# Designing a minibinder against an addiction module antidote protein

The surface covered by the binder lay mainly on helices near the N-terminus of the target, an addiction module antidote protein from Pseudomonadota. It mixed hydrophobic side chains with acidic and basic ones. The binder, a helical protein of 90 residues, met it with helices 1 and 3.

Target sequence: MAEVLRRDPAYAVALLNSILEDGDQGELLIALRQMAKAFGGVPKVAEQAQLNRTHIYRTLSATGNPEIRSLSAILKTMGLRLAVQPIQTAQTAPHA

Starting binder sequence: SIEAELERLIERSSELIRAYQNLIAAMSGDGEAKRQALQAAIQEFADLEAEYRRLIGSATSDDPTEASDVLGLVKHFRRRMEKRLEEARQ

Folding the sequences together gives this model.
Amino acid sequence: MAEVLRRDPAYAVALLNSILEDGDQGELLIALRQMAKAFGGVPKVAEQAQLNRTHIYRTLSATGNPEIRSLSAILKTMGLRLAVQPIQTAQTAPHA
Amino acid sequence: SIEAELERLIERSSELIRAYQNLIAAMSGDGEAKRQALQAAIQEFADLEAEYRRLIGSATSDDPTEASDVLGLVKHFRRRMEKRLEEARQ
């Protein structure tokens, strides 16, 4: 999984966004762990995000509940930022 | 070996998820071809889930942590495509 994510950043973004749209927190944490592996592992991501190792391991654990600050810092190490999009209905909302 | 089979299954799952994200992103209209593609995808993901459960249940000593993580993602995408198909029928 990590090699595919590393080769194709657009796929990695699409995966995260699909989980944020219609997944649960457990699936988000799975995807973030796979992303962290793709970016050199959890310790490297922690160093780049300026988070201590205990904090990032707790944040990404199966029972983790990431604070928005921590999530944003982690995503920034991957060249990503959180963005808000309108909820797309079954009607005529444009694809964003 | 079971480990080698799991590795191949993880690779195929990653590529299949990628393929169907491209399909969803490219969807325009709700034609019969799109509904058939969703049905085929749902079946492929169901077959993957069965393979994961068989291989993980057959693992004797190893922790299949990556396989279990990827199975979770496969279930997510199957559920999402089932919702899309149901919405298209309403």

All structures and binding effects described here were computed, not measured. Each candidate carried one or more substitutions in the binder and was compared with the parent sequence, meaning the best design up to that point.

## 1. L73R

L73R produced far weaker predicted binding. L73, on binder helix 3, had packed against target I30, whereas the arginine variant could not be placed on the target with confidence. A long, charged side chain was probably a poor match for this hydrophobic contact, and leucine was retained.

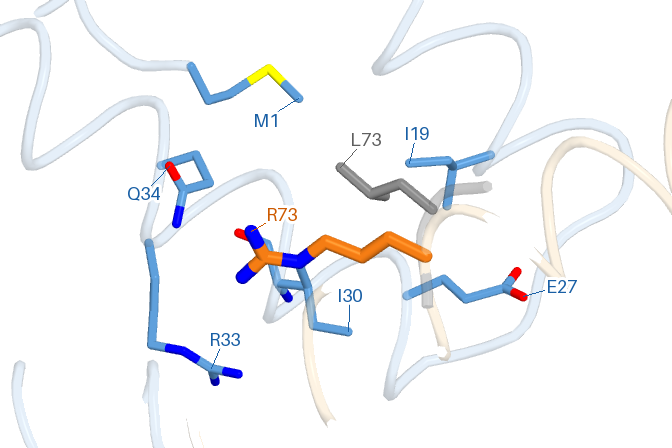
L73R laid onto the parent's pose near target I19, E27 and I30, with the old side chain gray, the new one orange and target residues blue. Only one of the repeated predictions is pictured each time, with dashes for its possible hydrogen bonds; the description keeps to bonds found in a majority of the models.

## 2. K83H

With K83H, the binder was predicted to bind about as well as before. K83, late in helix 3, had formed a salt bridge with target D22. The shorter, mostly neutral histidine made no lasting contact, which suggested that this bridge contributed little. The parent sequence was kept.

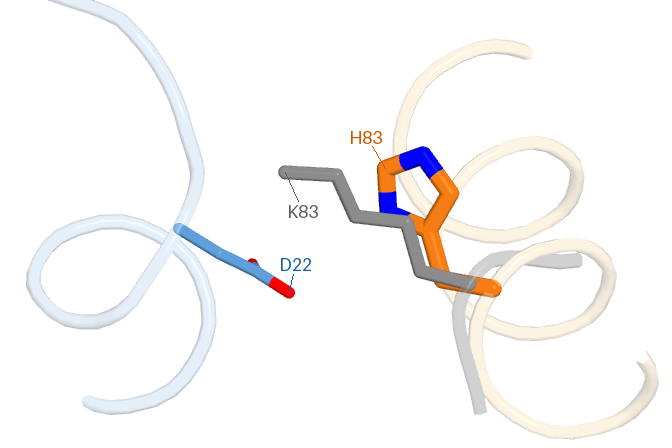
K83H beside target D22.

## 3. E15R

The E15R variant was expected to bind on par with the parent sequence. Neither glutamate nor arginine held a steady target contact from this helix 1 position, which may explain why reversing the charge mattered so little. The substitution was not adopted.

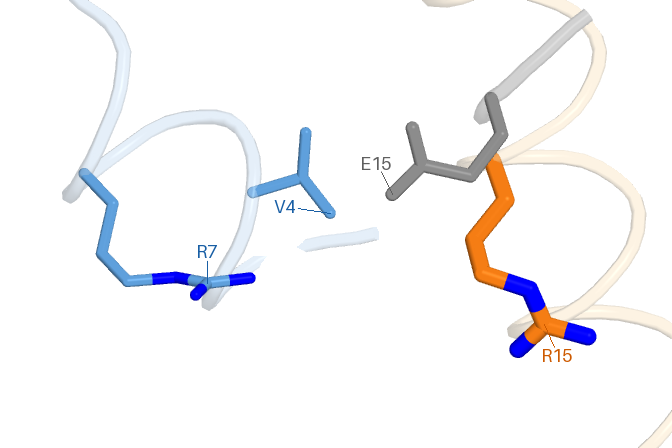
E15R with target V4 and R7.

## 4. E66P/R79E/K83H

The computed effect of E66P/R79E/K83H was a large loss of binding. All three positions lay on helix 3. Binder E66 had paired with target K37, and binder K83 with target D22. Binder R79 had paired with target E27 and hydrogen-bonded to the backbone of target D22. No reliable complex emerged for the variant.

Because K83H alone had been tolerated, suspicion fell on the other two substitutions. Proline removed a charge and restricted the backbone, while glutamate at 79 would have faced acidic target residues. Their shares could not be separated, and the candidate was discarded.

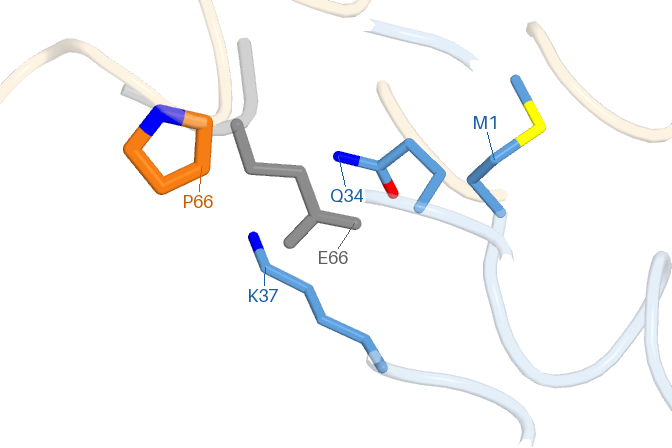
E66P with target M1, Q34 and K37.

## 5. Q21V

Predicted affinity after Q21V was essentially unchanged. Valine at this helix 1 position packed against target Y11, as glutamine had. Elsewhere, binder R18 gained packing against target D8, and binder V70 lost contact with target M1. A small nonpolar group apparently served as well as the amide, and the parent sequence stood.

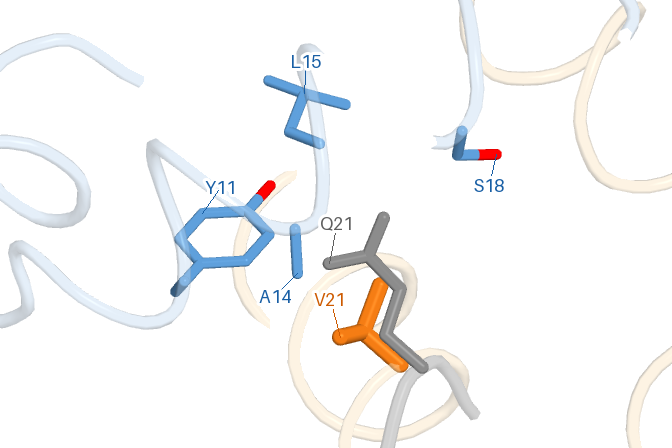
Q21V with target Y11, A14, L15 and S18.

## 6. E11D/D69L/R80I

Following E11D/D69L/R80I, the complex showed severely impaired binding in the prediction. Binder E11, on helix 1, had made no steady contact. On helix 3, D69 had packed against target I30 and paired with target R33, while R80 had packed against target S18 and paired with target E21. The variant had no dependable binding position. Replacing charged partners with hydrocarbon was a plausible cause, although this candidate alone could not single out a substitution. It was rejected.

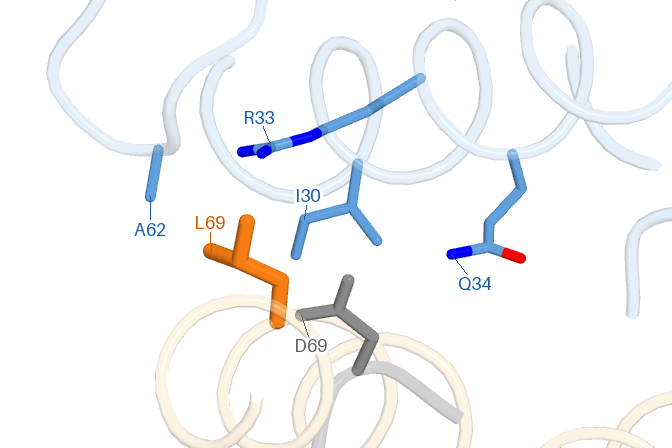
D69L with target I30, R33, Q34 and A62.

## 7. D69L

D69L by itself gave far weaker predicted binding, and the model again settled on no clear arrangement. This substitution was therefore sufficient for a loss like that of the preceding candidate. Leucine might have suited target I30, but it could not replace the aspartate's salt bridge to target R33. Aspartate stayed.

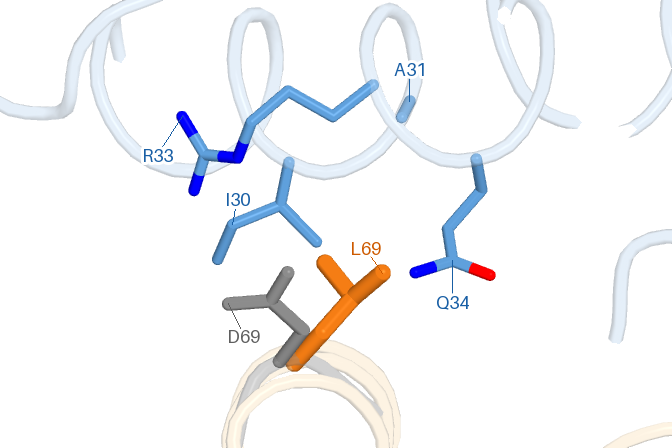
D69L laid onto the parent's pose beside target I30, A31, R33 and Q34.

## 8. L73N

As for L73N, the binder was predicted to bind much worse. Asparagine is close to leucine in size and uncharged, yet the packing against target I30 gave way to an uncertain complex. Taken with L73R, this suggested that the helix 3 site needed a nonpolar side chain. L73 was kept.

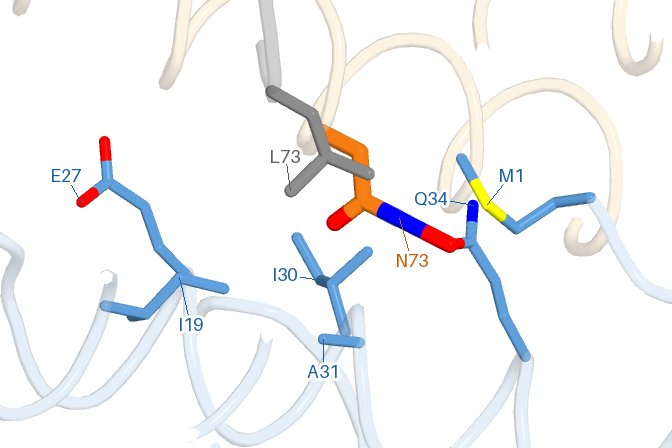
L73N among target M1, I19, E27, I30 and Q34.

## 9. D69W

Binding of the D69W variant was expected to be far weaker than that of the parent sequence. No trustworthy complex was obtained. Tryptophan offered more surface for packing near target I30 but, like leucine, no negative charge for target R33, and its bulk may have added a further penalty. It was not carried forward.

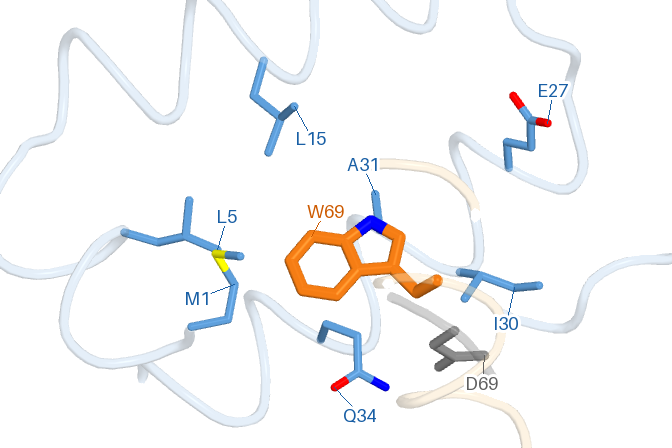
D69W with target residues including L15, E27, I30 and Q34.

## 10. H76T

H76T had little effect on modelled binding. H76, on helix 3, had packed against target I19 and E27 and hydrogen-bonded to the latter. The smaller threonine kept only the packing against E27. Binder F77 also lost contact with target L15, and binder R80 lost its bridge to target E21. These interactions appeared dispensable in this setting, but with no gain the parent sequence remained.

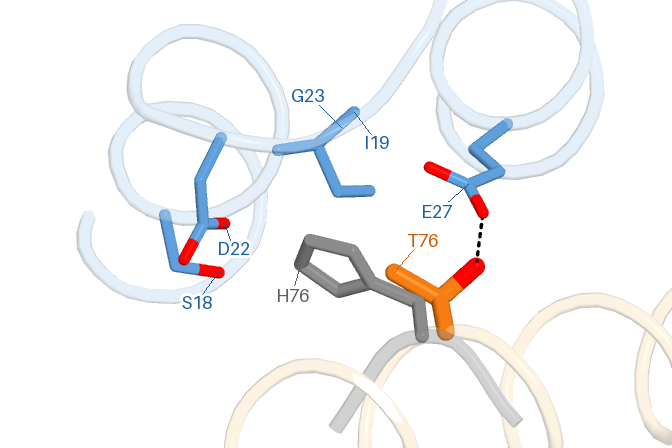
H76T with target S18, I19, D22 and E27.

## 11. I10W

Predicted affinity after I10W was reduced, though less sharply than for the substitutions at 69 and 73. I10, on helix 1, had only grazed target M1, and the variant's placement was uncertain. So slight a contact did not explain the loss, although the large ring may have crowded the interface or the binder's own helices. Isoleucine was retained.

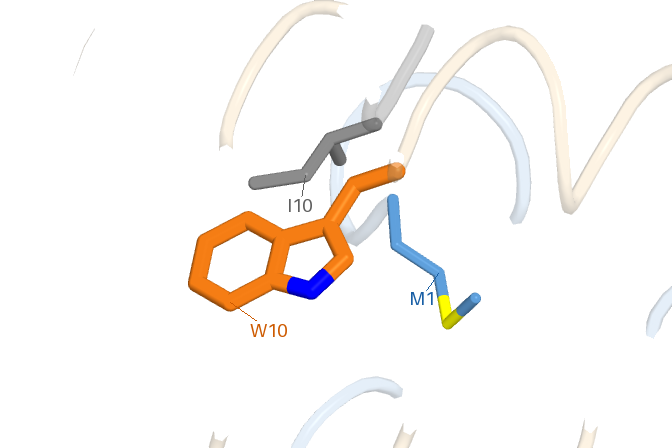
I10W near target M1.

## 12. D69N

Following D69N, computed binding was greatly impaired, with no convincing fit to the target. This was the most informative substitution at this helix 3 position, because asparagine keeps the shape and polarity of aspartate while removing its charge. Leucine, tryptophan and asparagine all lacked the carboxylate, which pointed to the salt bridge with target R33 as the feature that mattered. D69 was kept.

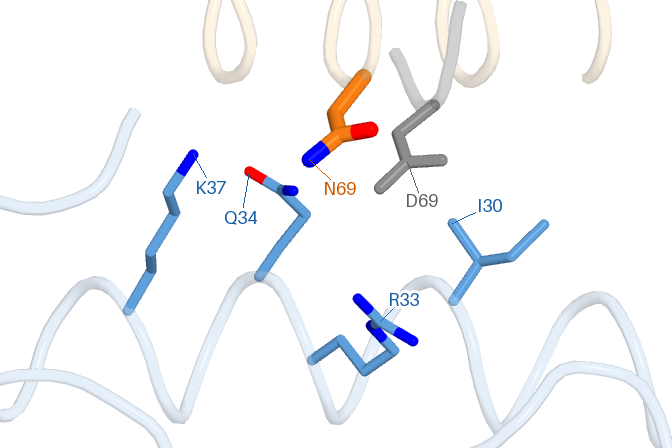
D69N with target I30, R33, Q34 and K37.

## 13. E66W

E66W produced much weaker predicted binding. The glutamate near the start of helix 3 had formed a salt bridge with target K37, and the tryptophan variant could not be positioned reliably. Loss of that charge pair was a reasonable explanation and also fitted the candidate containing E66P, although bulk could have contributed here. The candidate was dropped.

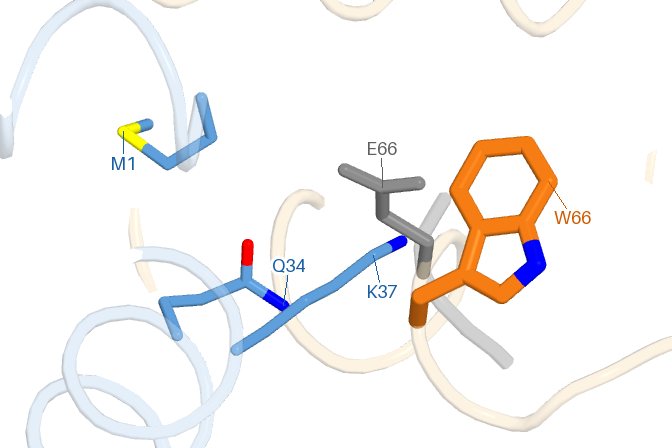
E66W with target M1, Q34 and K37.

## 14. R84F

With R84F, the binder was predicted to bind better. R84, late in helix 3, had only brushed target E21, and phenylalanine made no steady contact, so direct interactions did not account for the gain.

The differences lay elsewhere. Binder P64, in the loop before helix 3, now packed against target R33, and binder L73 reached target L15. Binder R80 exchanged packing against target S18 for a hydrogen bond to its backbone. The substitution may have subtly changed how the helix was seated. This candidate became the parent sequence.

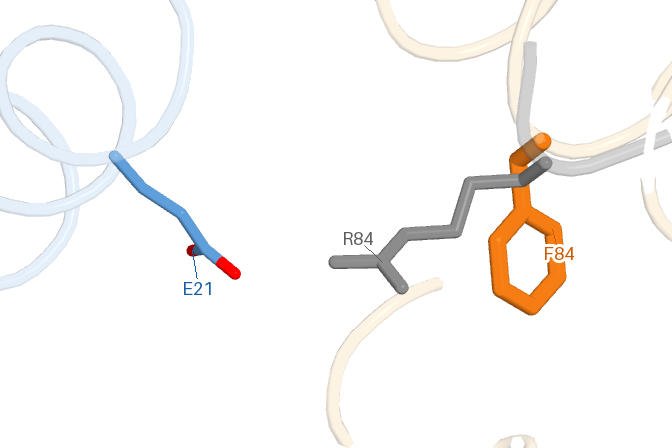
R84F near target E21.

## 15. Q21D

The Q21D variant was expected to bind more strongly than the parent sequence. In that parent, binder Q21 packed against target A14. Aspartate instead packed against target Y11 and hydrogen-bonded to it. A short carboxylate is a good partner for a tyrosine hydroxyl, and this may have supplied what valine, tried in the earlier background, could not.

Other helix 1 contacts shifted too. Binder S14 gained a hydrogen bond to the backbone of target M1, binder E15 packed against target V4, and binder I17 moved from target Y11 to M1. On helix 3, V70 lost target M1 and L73 lost target L15. Q21D was carried forward alongside R84F.

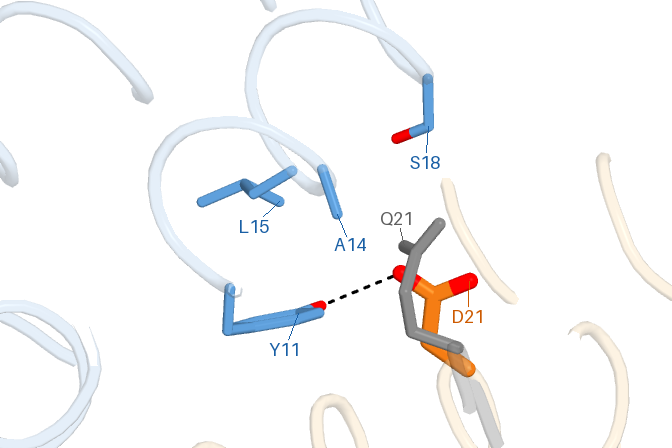
Q21D with target Y11, A14, L15 and S18.

## 16. Y52V/T65E/K83R

Y52V/T65E/K83R sharply reduced modelled binding. Binder positions 52, on helix 2, and 65, in the following loop, had no steady target contact before or after. On helix 3, R83 kept the lysine's bridge to target D22 and added packing against it.

Binder E15, however, lost its packing against target V4 and a salt bridge with target R7. Binder I17 returned from target M1 to Y11, and binder H76 gained a hydrogen bond to target S18. The substituted residues' own contacts did not explain the loss. A smaller residue at 52 or a new charge in the loop might have disturbed the fold, but neither was tested alone. The parent sequence was kept.

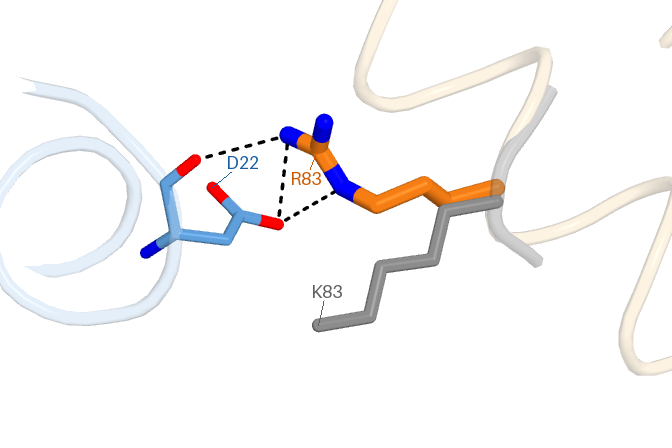
K83R beside target D22.

## 17. K34R/H76M/E82Q

Predicted affinity after K34R/H76M/E82Q was improved. Binder positions 34, on helix 2, and 82, on helix 3, made no steady target contact in either form. Methionine at 76 preserved the packing against target I19 and E27, while giving up the histidine's hydrogen bond to E27 and its contact with target D22. Binder R80 gained a hydrogen bond to target S18 and lost bridges to target E21 and D22.

A flexible, nonpolar methionine plausibly suited target I19, and H76T had already suggested that the histidine's hydrogen bond was optional. The gain nevertheless could be assigned only to the set, and all three substitutions were adopted.

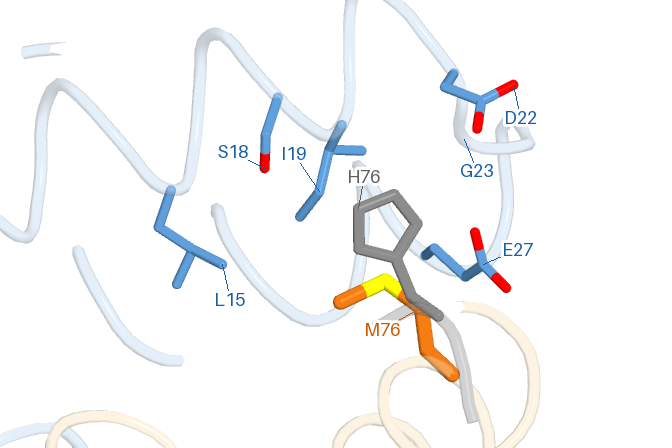
H76M with target L15, S18, I19, D22 and E27.

## The resulting design

The best design was Q21D/K34R/H76M/E82Q/R84F. It had a confidently modelled interface and was predicted to bind far better than the starting sequence.

Final binder sequence: SIEAELERLIERSSELIRAYDNLIAAMSGDGEARRQALQAAIQEFADLEAEYRRLIGSATSDDPTEASDVLGLVKMFRRRMQKFLEEARQ

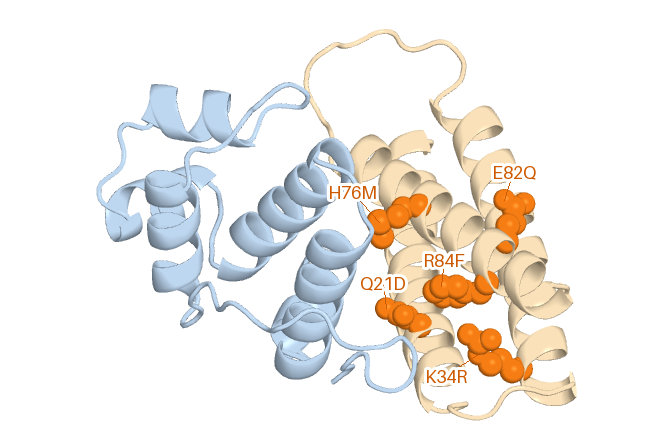
The final complex, with the target pale blue, the binder pale orange and side chains that differ from the start shown as orange spheres.

## What the predictions favored

The most sensitive positions lay early in binder helix 3. The predictions favored acidic side chains at 66 and 69, facing target K37 and R33, and a hydrophobic leucine at 73, against target I30 and M1. They disfavored polar replacements at 73 and uncharged ones at 66 and 69, where even D69N was costly.

Farther along that helix, binder M76 and F77 covered target I19 and L15, and binder R79 paired with target E27, though neither 77 nor 79 was varied alone. Positions 76 and 83 tolerated some change, and phenylalanine was preferred to arginine at 84 despite making no steady contact.

On helix 1, the predictions favored aspartate at 21 as a hydrogen-bonding partner for target Y11, and disfavored bulky tryptophan at 10. Binder S14, E15, I17 and R18 completed the interface against target M1, V4, R7, D8 and Y11. Overall, the modelled target favored hydrophobic packing around its L15, I19 and I30, with carboxylates on the binder to meet its neighboring basic residues.